# A helical minibinder against a DNA-binding protein

The binder covers a patch of helices and adjoining loops on its target, a DNA-binding protein. This surface mixes aliphatic and aromatic side chains with arginines, aspartates and small polar groups.

Target sequence: MPANSGTGPVCFDWDEYERWMRQATDTLESAKVDADHAFFNWACFKAQQAGEYAIKAILHGLGYPAIGHSIVVLADRLKGLDVEIGDSLMADARLLDRHYIPPRYPNSYPSGSPLDYYDDPTSQQAIEASRRVLRFVENLANEAMEA

Starting binder, 75 residues: GEIYKKLLPLATEKMNEKVAEGVDVEETLEEIKEIVSEYLSKEQLAALFVEVAMEADLSDEQIEQVFDFVDELMQ

Predicted structure:
Amino acid sequence: MPANSGTGPVCFDWDEYERWMRQATDTLESAKVDADHAFFNWACFKAQQAGEYAIKAILHGLGYPAIGHSIVVLADRLKGLDVEIGDSLMADARLLDRHYIPPRYPNSYPSGSPLDYYDDPTSQQAIEASRRVLRFVENLANEAMEA
Amino acid sequence: GEIYKKLLPLATEKMNEKVAEGVDVEETLEEIKEIVSEYLSKEQLAALFVEVAMEADLSDEQIEQVFDFVDELMQ
Repeated sequence: MPANSGTGPVCFDWDEYERWMRQATDTLESAKVDADHAFFNWACFKAQQAGEYAIKAILHGLGYPAIGHSIVVLADRLKGLDVEIGDSLMADARLLDRHYIPPRYPNSYPSGSPLDYYDDPTSQQAIEASRRVLRFVENLANEAMEA
Repeated sequence: GEIYKKLLPLATEKMNEKVAEGVDVEETLEEIKEIVSEYLSKEQLAALFVEVAMEADLSDEQIEQVFDFVDELMQ
């Protein structure tokens, strides 16, 4: 048996962090492209996905389980690790989680397409909330490197 | 639509009430689903439940149960 490091959560896993964080940043950029092309519902969904991937990135980096699709739940696990998370970031997480279902399905609405019920201001609000979540994660990862 | 907007606060209140009584979240979601399914599509119901999870006074484990329920509903 190779020597057991025995330090899973103690050693930051940069490879896993970067892998998930790359997915988060690529997804947020894709959301911006969708918004630029007036696909506002898809921009909102991708903004939620990007936030989800970003919180998963830091949890994986820290060596903790990162299961589920709720950014609220995933972010709250960081609070359980004595990471300071403010009310405004949790509000961003709740805003993003509301975009988990409706943008994807015509039957979310009584007629037409989800696109008919989304607009540019809504998509920009979601993108900006997601950007704040990604920025928070990046700052936290930098702090983990310095510790 | 308009009926969805009226159902959200009622479903949120029912969730808070049932959780305070110690009723399981999944059981409460099934109850709400039985009551509102003739008014809402499956997708509207899933969206309603995510909104309830964001509005109600639920623990992380309970929010996770709501998302699991929604995921199973949507497959």

Binder helix 3 runs along target R98, I101, P102, Y105, N107 and S108, and its M54 lies against target V72, R94, D97 and R98. Helix 4 reaches from target V73, D76 and R77 past H69 and Y100 to Y105. All structures and shifts in binding described here are computed, with no experiment to confirm them. Each round starts from the best design so far and is compared with it; substitutions are always in the binder.

## Helices 3 and 4 near the target's arginines

Round 1 makes E64→Q in helix 4, which scores above the starting design. The glutamate forms a salt bridge with target R77, whereas the glutamine rests against target V73. A neutral amide may suit this spot because target D76 is also in the area, and an exposed ion pair often gains little over contact with water. Q64 is carried forward.

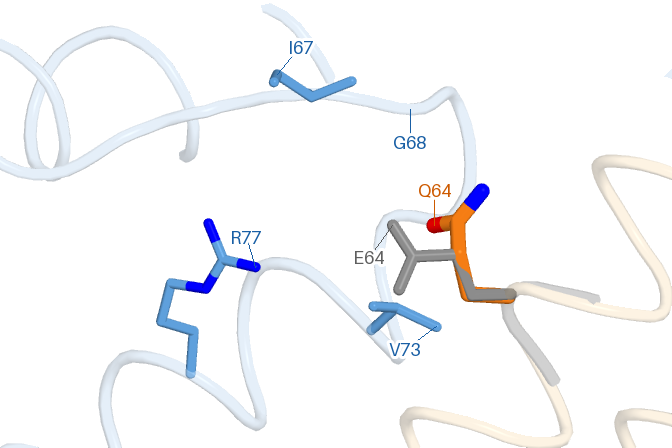
E64→Q near target V73 and R77, with the old side chain in gray, the new one in orange and target residues in blue. These views use one predicted model apiece and draw its polar contacts as dashes; the discussion ignores those that don't recur across predictions.

Round 2, A46→K + V50→L in helix 3, is strongly disfavored by the calculation. Beforehand, A46 sits against target I101, and V50 only grazes target D97, R98 and I101. The variant cannot be placed reliably on the target, so its contacts are unknown. Crowding by the larger side chains is plausible, but neither can be singled out, and both are dropped.

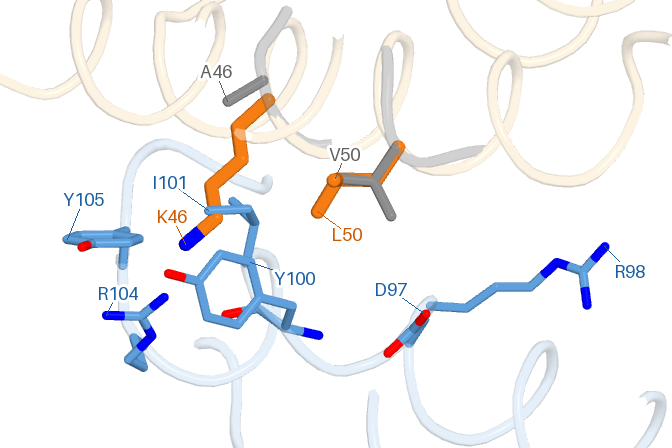
A46→K + V50→L laid onto the earlier design's pose, beside target D97, R98 and I101.

In round 3, E51→D + E55→D ranks better. Both helix 3 glutamates form salt bridges with target R98, and both aspartates preserve them, although position 51 loses its additional packing against that arginine. Shorter acids may hold the same charge pairing with less flexibility to give up on binding. The two substitutions are kept together.

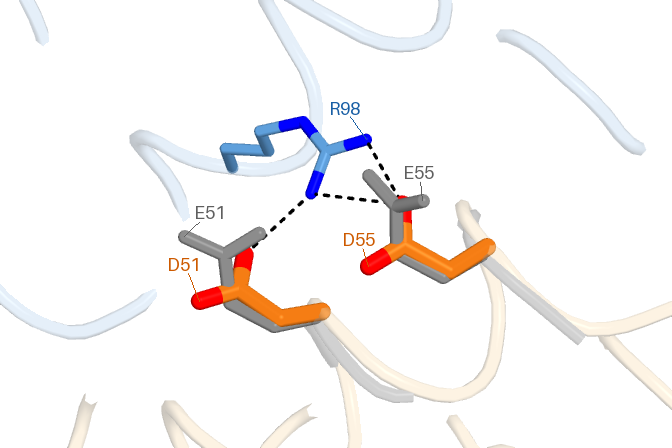
E51→D + E55→D around target R98.

Round 4 tries K5→E + Q64→E, and predicted binding is weaker. Position 5, in helix 1, has no lasting contact with the target as either residue. E64 keeps the contact that Q64 makes with target V73 and regains the salt bridge to R77. The result agrees with round 1 in suggesting that the amide suits this site better, though an indirect effect of E5 is possible. K5 and Q64 stay.

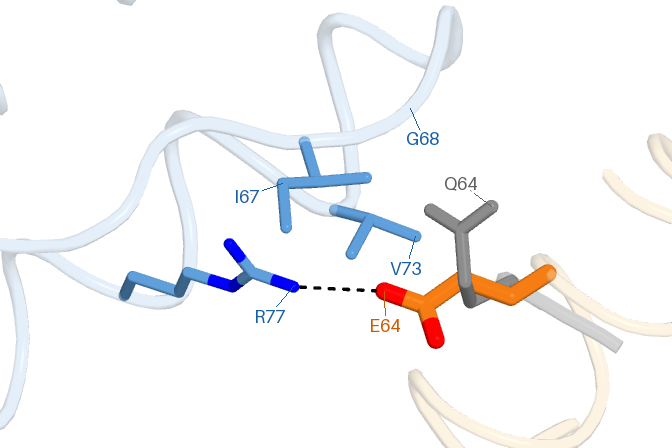
Q64→E beside target V73 and R77.

## The two ends of the interface

With E43→I in round 5, the design scores far below the best design so far. In helix 3, E43 lies against target Y105 and N107; isoleucine retains only Y105. Other binder contacts go too: the hydrogen bond from S41 to the target N107 backbone, Q44 against target S108, and Q64 against target V73. A branched, nonpolar residue here seems to disturb how the binder is seated. E43 stays.

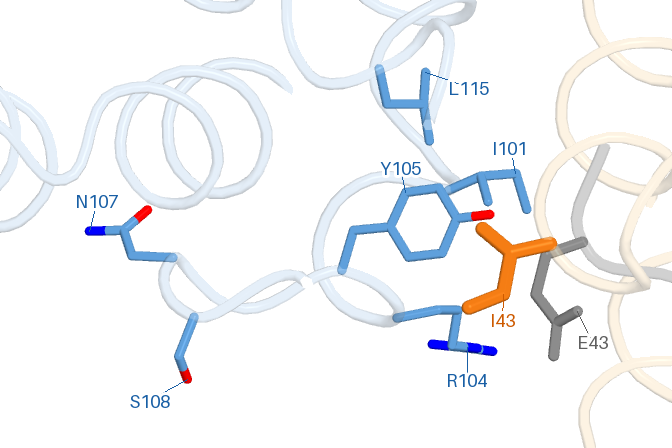
E43→I among target Y105, N107 and S108.

Round 6 pairs V19→T + D60→A and is predicted to stabilize the complex. Position 19, in helix 1, makes no persistent target contact before or after. In helix 4, D60 lies against target V73 and D76, and alanine keeps the D76 contact. Removing a negative charge next to a target aspartate is the likely benefit, although the pairing leaves that unproven. Both substitutions are carried forward.

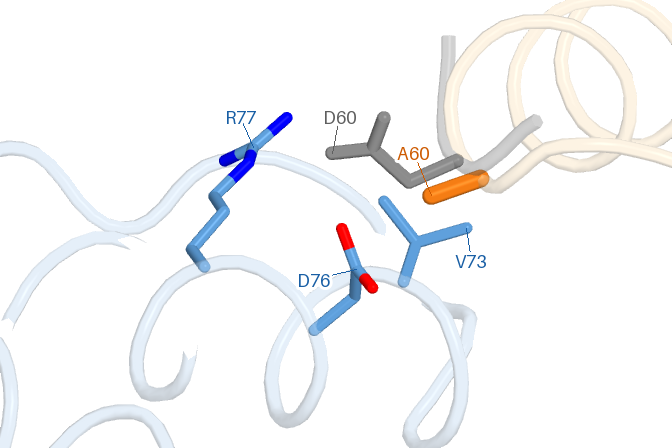
D60→A near target V73, D76 and R77.

Round 7, A60→G, leaves the ranking essentially unchanged. The alanine methyl touches target D76, while glycine only brushes V73 and D76. That small contact appears to matter little, consistent with the idea that the absence of the acid is what counts. A60 is retained.

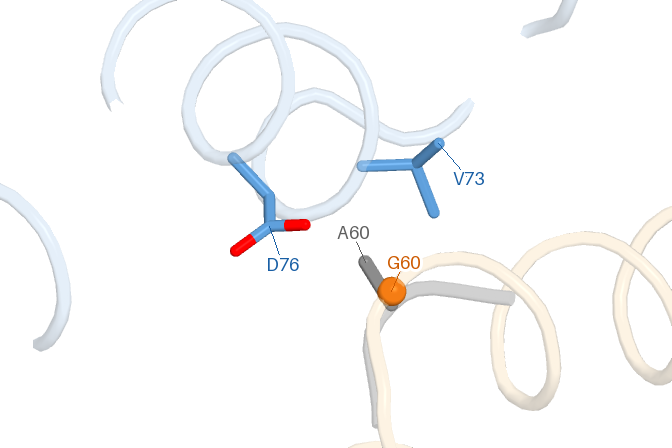
A60→G opposite target V73 and D76.

## The face around target Y100 and I101

In round 8, D55→G + F67→W ranks worse. Glycine in helix 3 gives up the salt bridge to target R98 and scarcely reaches it. In helix 4, tryptophan meets the same target residues as phenylalanine: H69, S70, D97 and Y100. The cost could come from the lost charge pair, a more flexible helix or the larger ring. Neither substitution is kept.

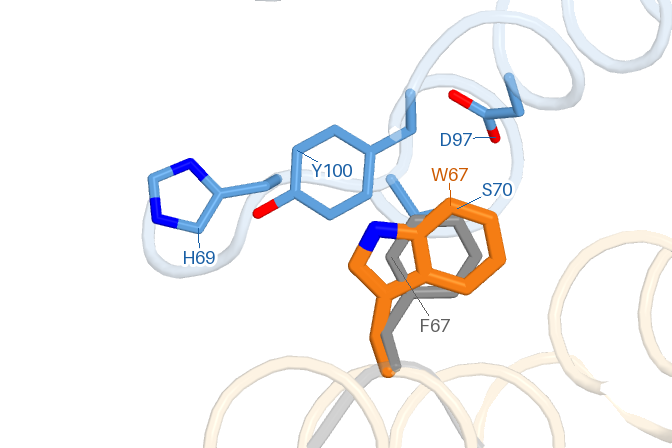
F67→W against target H69, S70, D97 and Y100.

Round 9 makes M74→V in helix 4 and scores about level with the best design so far. Both side chains lie against target Y105, so a shorter hydrophobic group seems sufficient for this contact. With no clear gain, M74 remains.

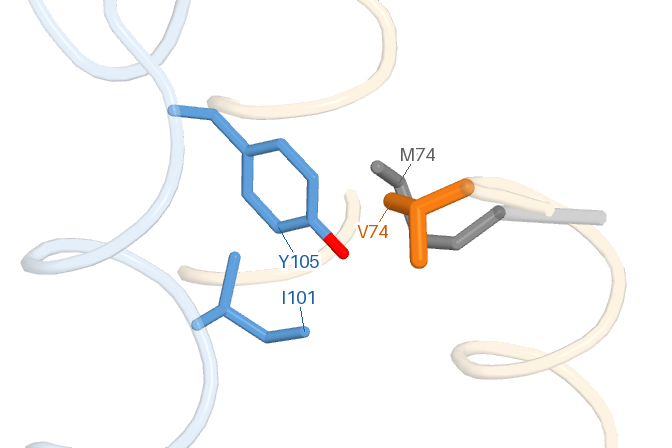
M74→V near target I101 and Y105.

For A47→M in round 10, the calculation shows no real preference. This helix 3 alanine touches target I101 and P102, whereas methionine touches P102 alone. The site evidently accepts a longer, flexible side chain without profiting from it. A47 stays.

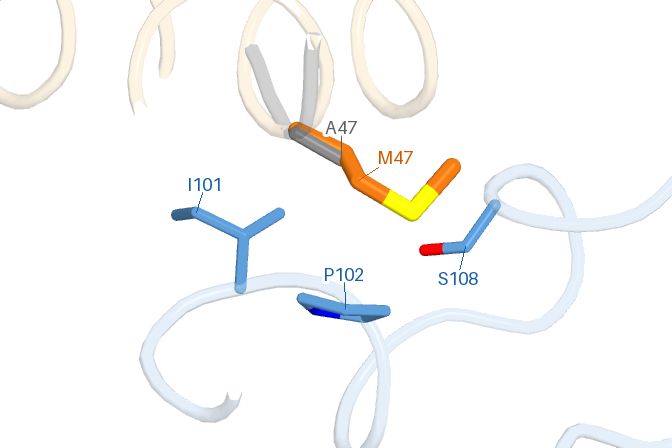
A47→M beside target I101, P102 and S108.

Round 11 introduces A46→S, and predicted binding is about the same. Serine rests on target I101 as alanine does. The two are close in size, which probably explains why the added hydroxyl is tolerated next to a hydrophobic residue. The design keeps A46.

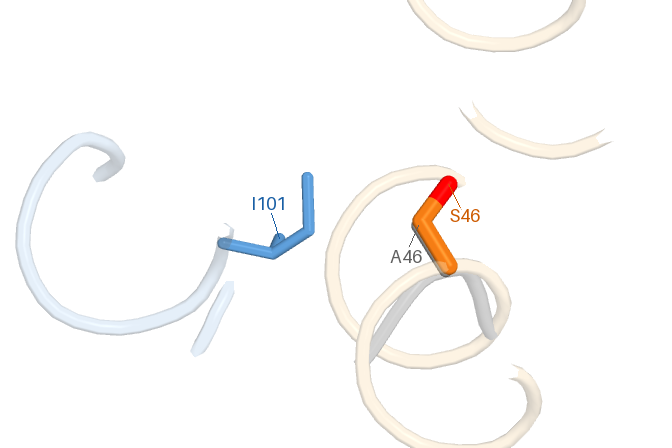
A46→S against target I101.

## Helix 3 beside target Y105, N107 and S108

Round 12, E43→R, is predicted to destabilize the complex greatly. Like isoleucine in round 5, arginine holds on to target Y105 but loses N107. Being long and polar is therefore not enough. Glutamate's shape or charge may be what fits, although it has no salt bridge to account for a charge preference. E43 is retained.

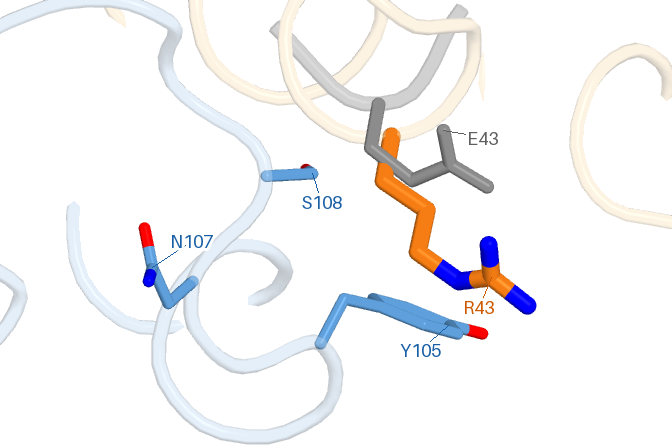
E43→R near target Y105, N107 and S108.

In round 13, Q44→H + A46→G ranks far worse. Histidine keeps the glutamine's contact with target S108. Glycine all but loses the alanine's contact with target I101, which binder M74 now touches. Removing the side chain may leave a gap and loosen helix 3, but the histidine could also contribute. Both are discarded.

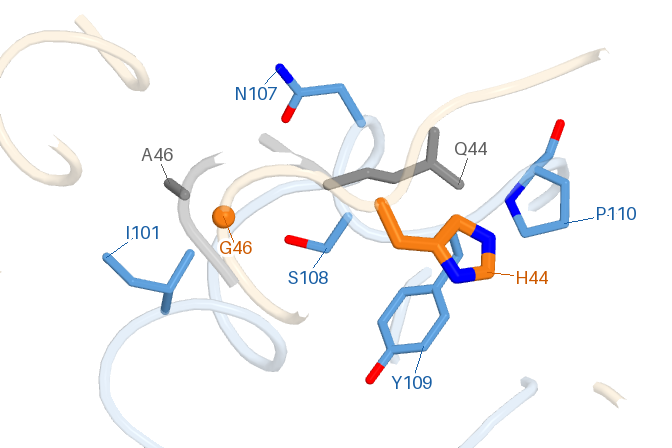
Q44→H + A46→G with target I101, N107 and S108.

Round 14 combines E43→N + A47→L and is disfavored by the calculation. The binder shifts on the target. N43 leaves target Y105 and N107 and only skims I101, P102 and R104, while L47 keeps target I101 and trades P102 for Y109. Binder Q44 moves from target S108 to P110, and binder Y4 and V50 gain contacts with target S113 and R98, respectively. These apparently fail to offset the losses, which include the binder's S41 hydrogen bond and V70 against target I101. The pair is not kept.

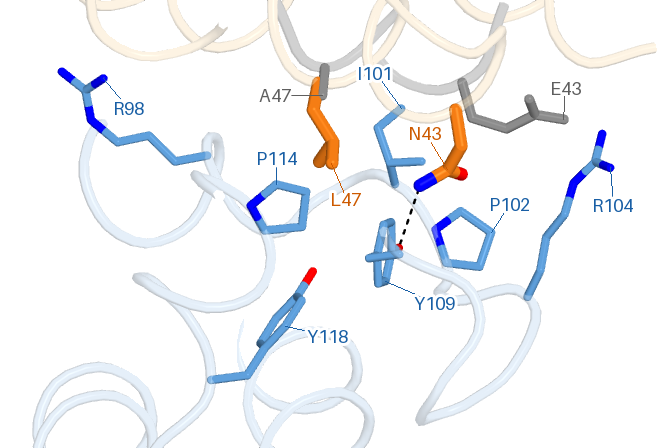
E43→N + A47→L among target I101, P102, R104 and Y109.

## Both helices along the target's R98 to S108 stretch

Round 15 makes F67→T + D71→T in helix 4, and predicted binding is much weaker. F67 spans target H69, S70, D97 and Y100, but T67 hardly reaches even S70. D71 lies against target Y100 and hydrogen-bonds to it, while T71 has only a glancing contact with H69. Binder S41 gains packing against target N107. The threonines are probably too short to cover this surface, though their separate effects are unknown. F67 and D71 stay.

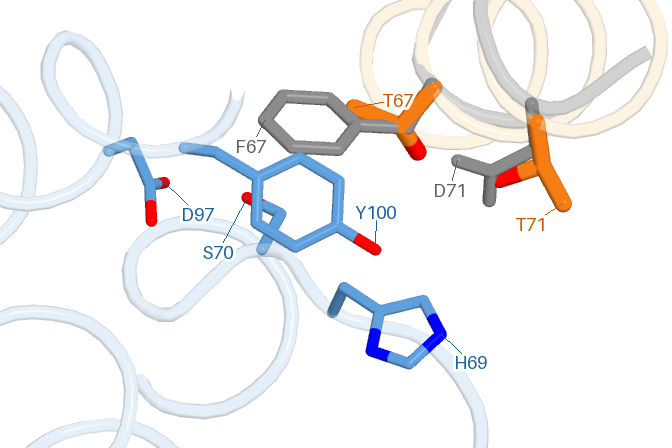
F67→T + D71→T facing target H69, S70, D97 and Y100.

In round 16, A47→H + D51→L in helix 3 scores far below the best design so far. Histidine keeps target P102 and loses I101, and leucine touches target R98 without the aspartate's salt bridge. Methionine at 47 loses the same I101 contact at no evident cost, which points toward the missing charge, but a rigid, polar histidine may carry its own penalty. Neither is adopted.

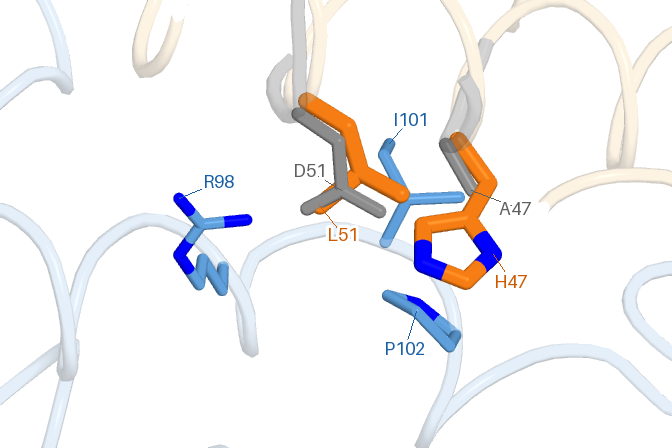
A47→H + D51→L beside target R98, I101 and P102.

Round 17, E43→H + A46→Y in helix 3, ranks far worse. Histidine keeps target Y105 and N107, adds S108 and hydrogen-bonds to N107, while tyrosine stays on target I101. Binder S41 gains packing against target N107, and binder M74 takes over from V70 against target I101. These contacts do not explain the large drop. Tyrosine's bulk or the loss of glutamate may be responsible, and both substitutions are dropped.

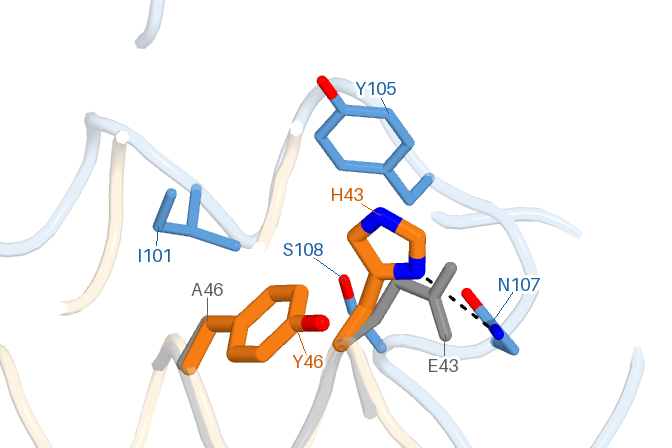
E43→H + A46→Y with target I101, Y105, N107 and S108.

## The interface as a whole

The best design overall comes from round 6 and carries V19→T + E51→D + E55→D + D60→A + E64→Q. It ranks far better than the starting design, and its interface is predicted with confidence.

Final binder: GEIYKKLLPLATEKMNEKTAEGVDVEETLEEIKEIVSEYLSKEQLAALFVDVAMDADLSAEQIQQVFDFVDELMQ

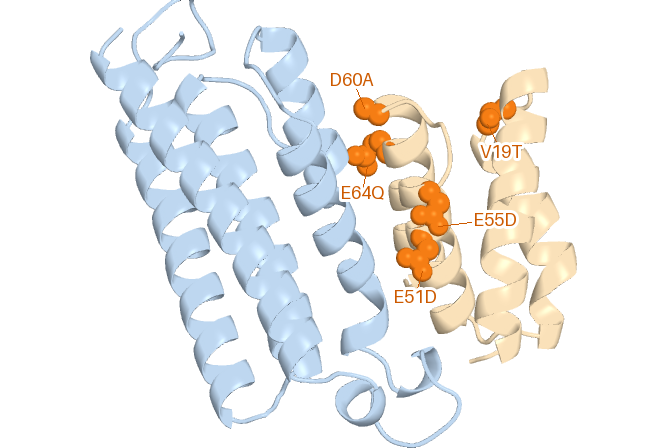
The final complex, with the target in pale blue, the binder in pale orange and side chains that differ from the start as orange spheres.

On binder helix 3, the predictions favor glutamate at 43 against target Y105 and N107, and short acids at 51 and 55 paired with target R98. Position 46 accepts alanine or serine against target I101, and 47 accepts alanine or methionine by target P102. Binder S41, Q44 and M54 also contact the target, but none is tested alone.

On helix 4, the predictions favor uncharged residues at 60 and 64, near target V73 and D76, and the aromatic F67 together with hydrogen-bonding D71 at target Y100. Binder I63, V70 and either methionine or valine at 74 supply hydrophobic contacts.

The calculations argue most directly against replacing E43. On the evidence of paired substitutions, they also disfavor glycine or bulky residues at 46, removing an acid from beside target R98, and shrinking positions 67 and 71 together. An added salt bridge or hydrogen bond does not by itself mean stronger predicted binding on this surface.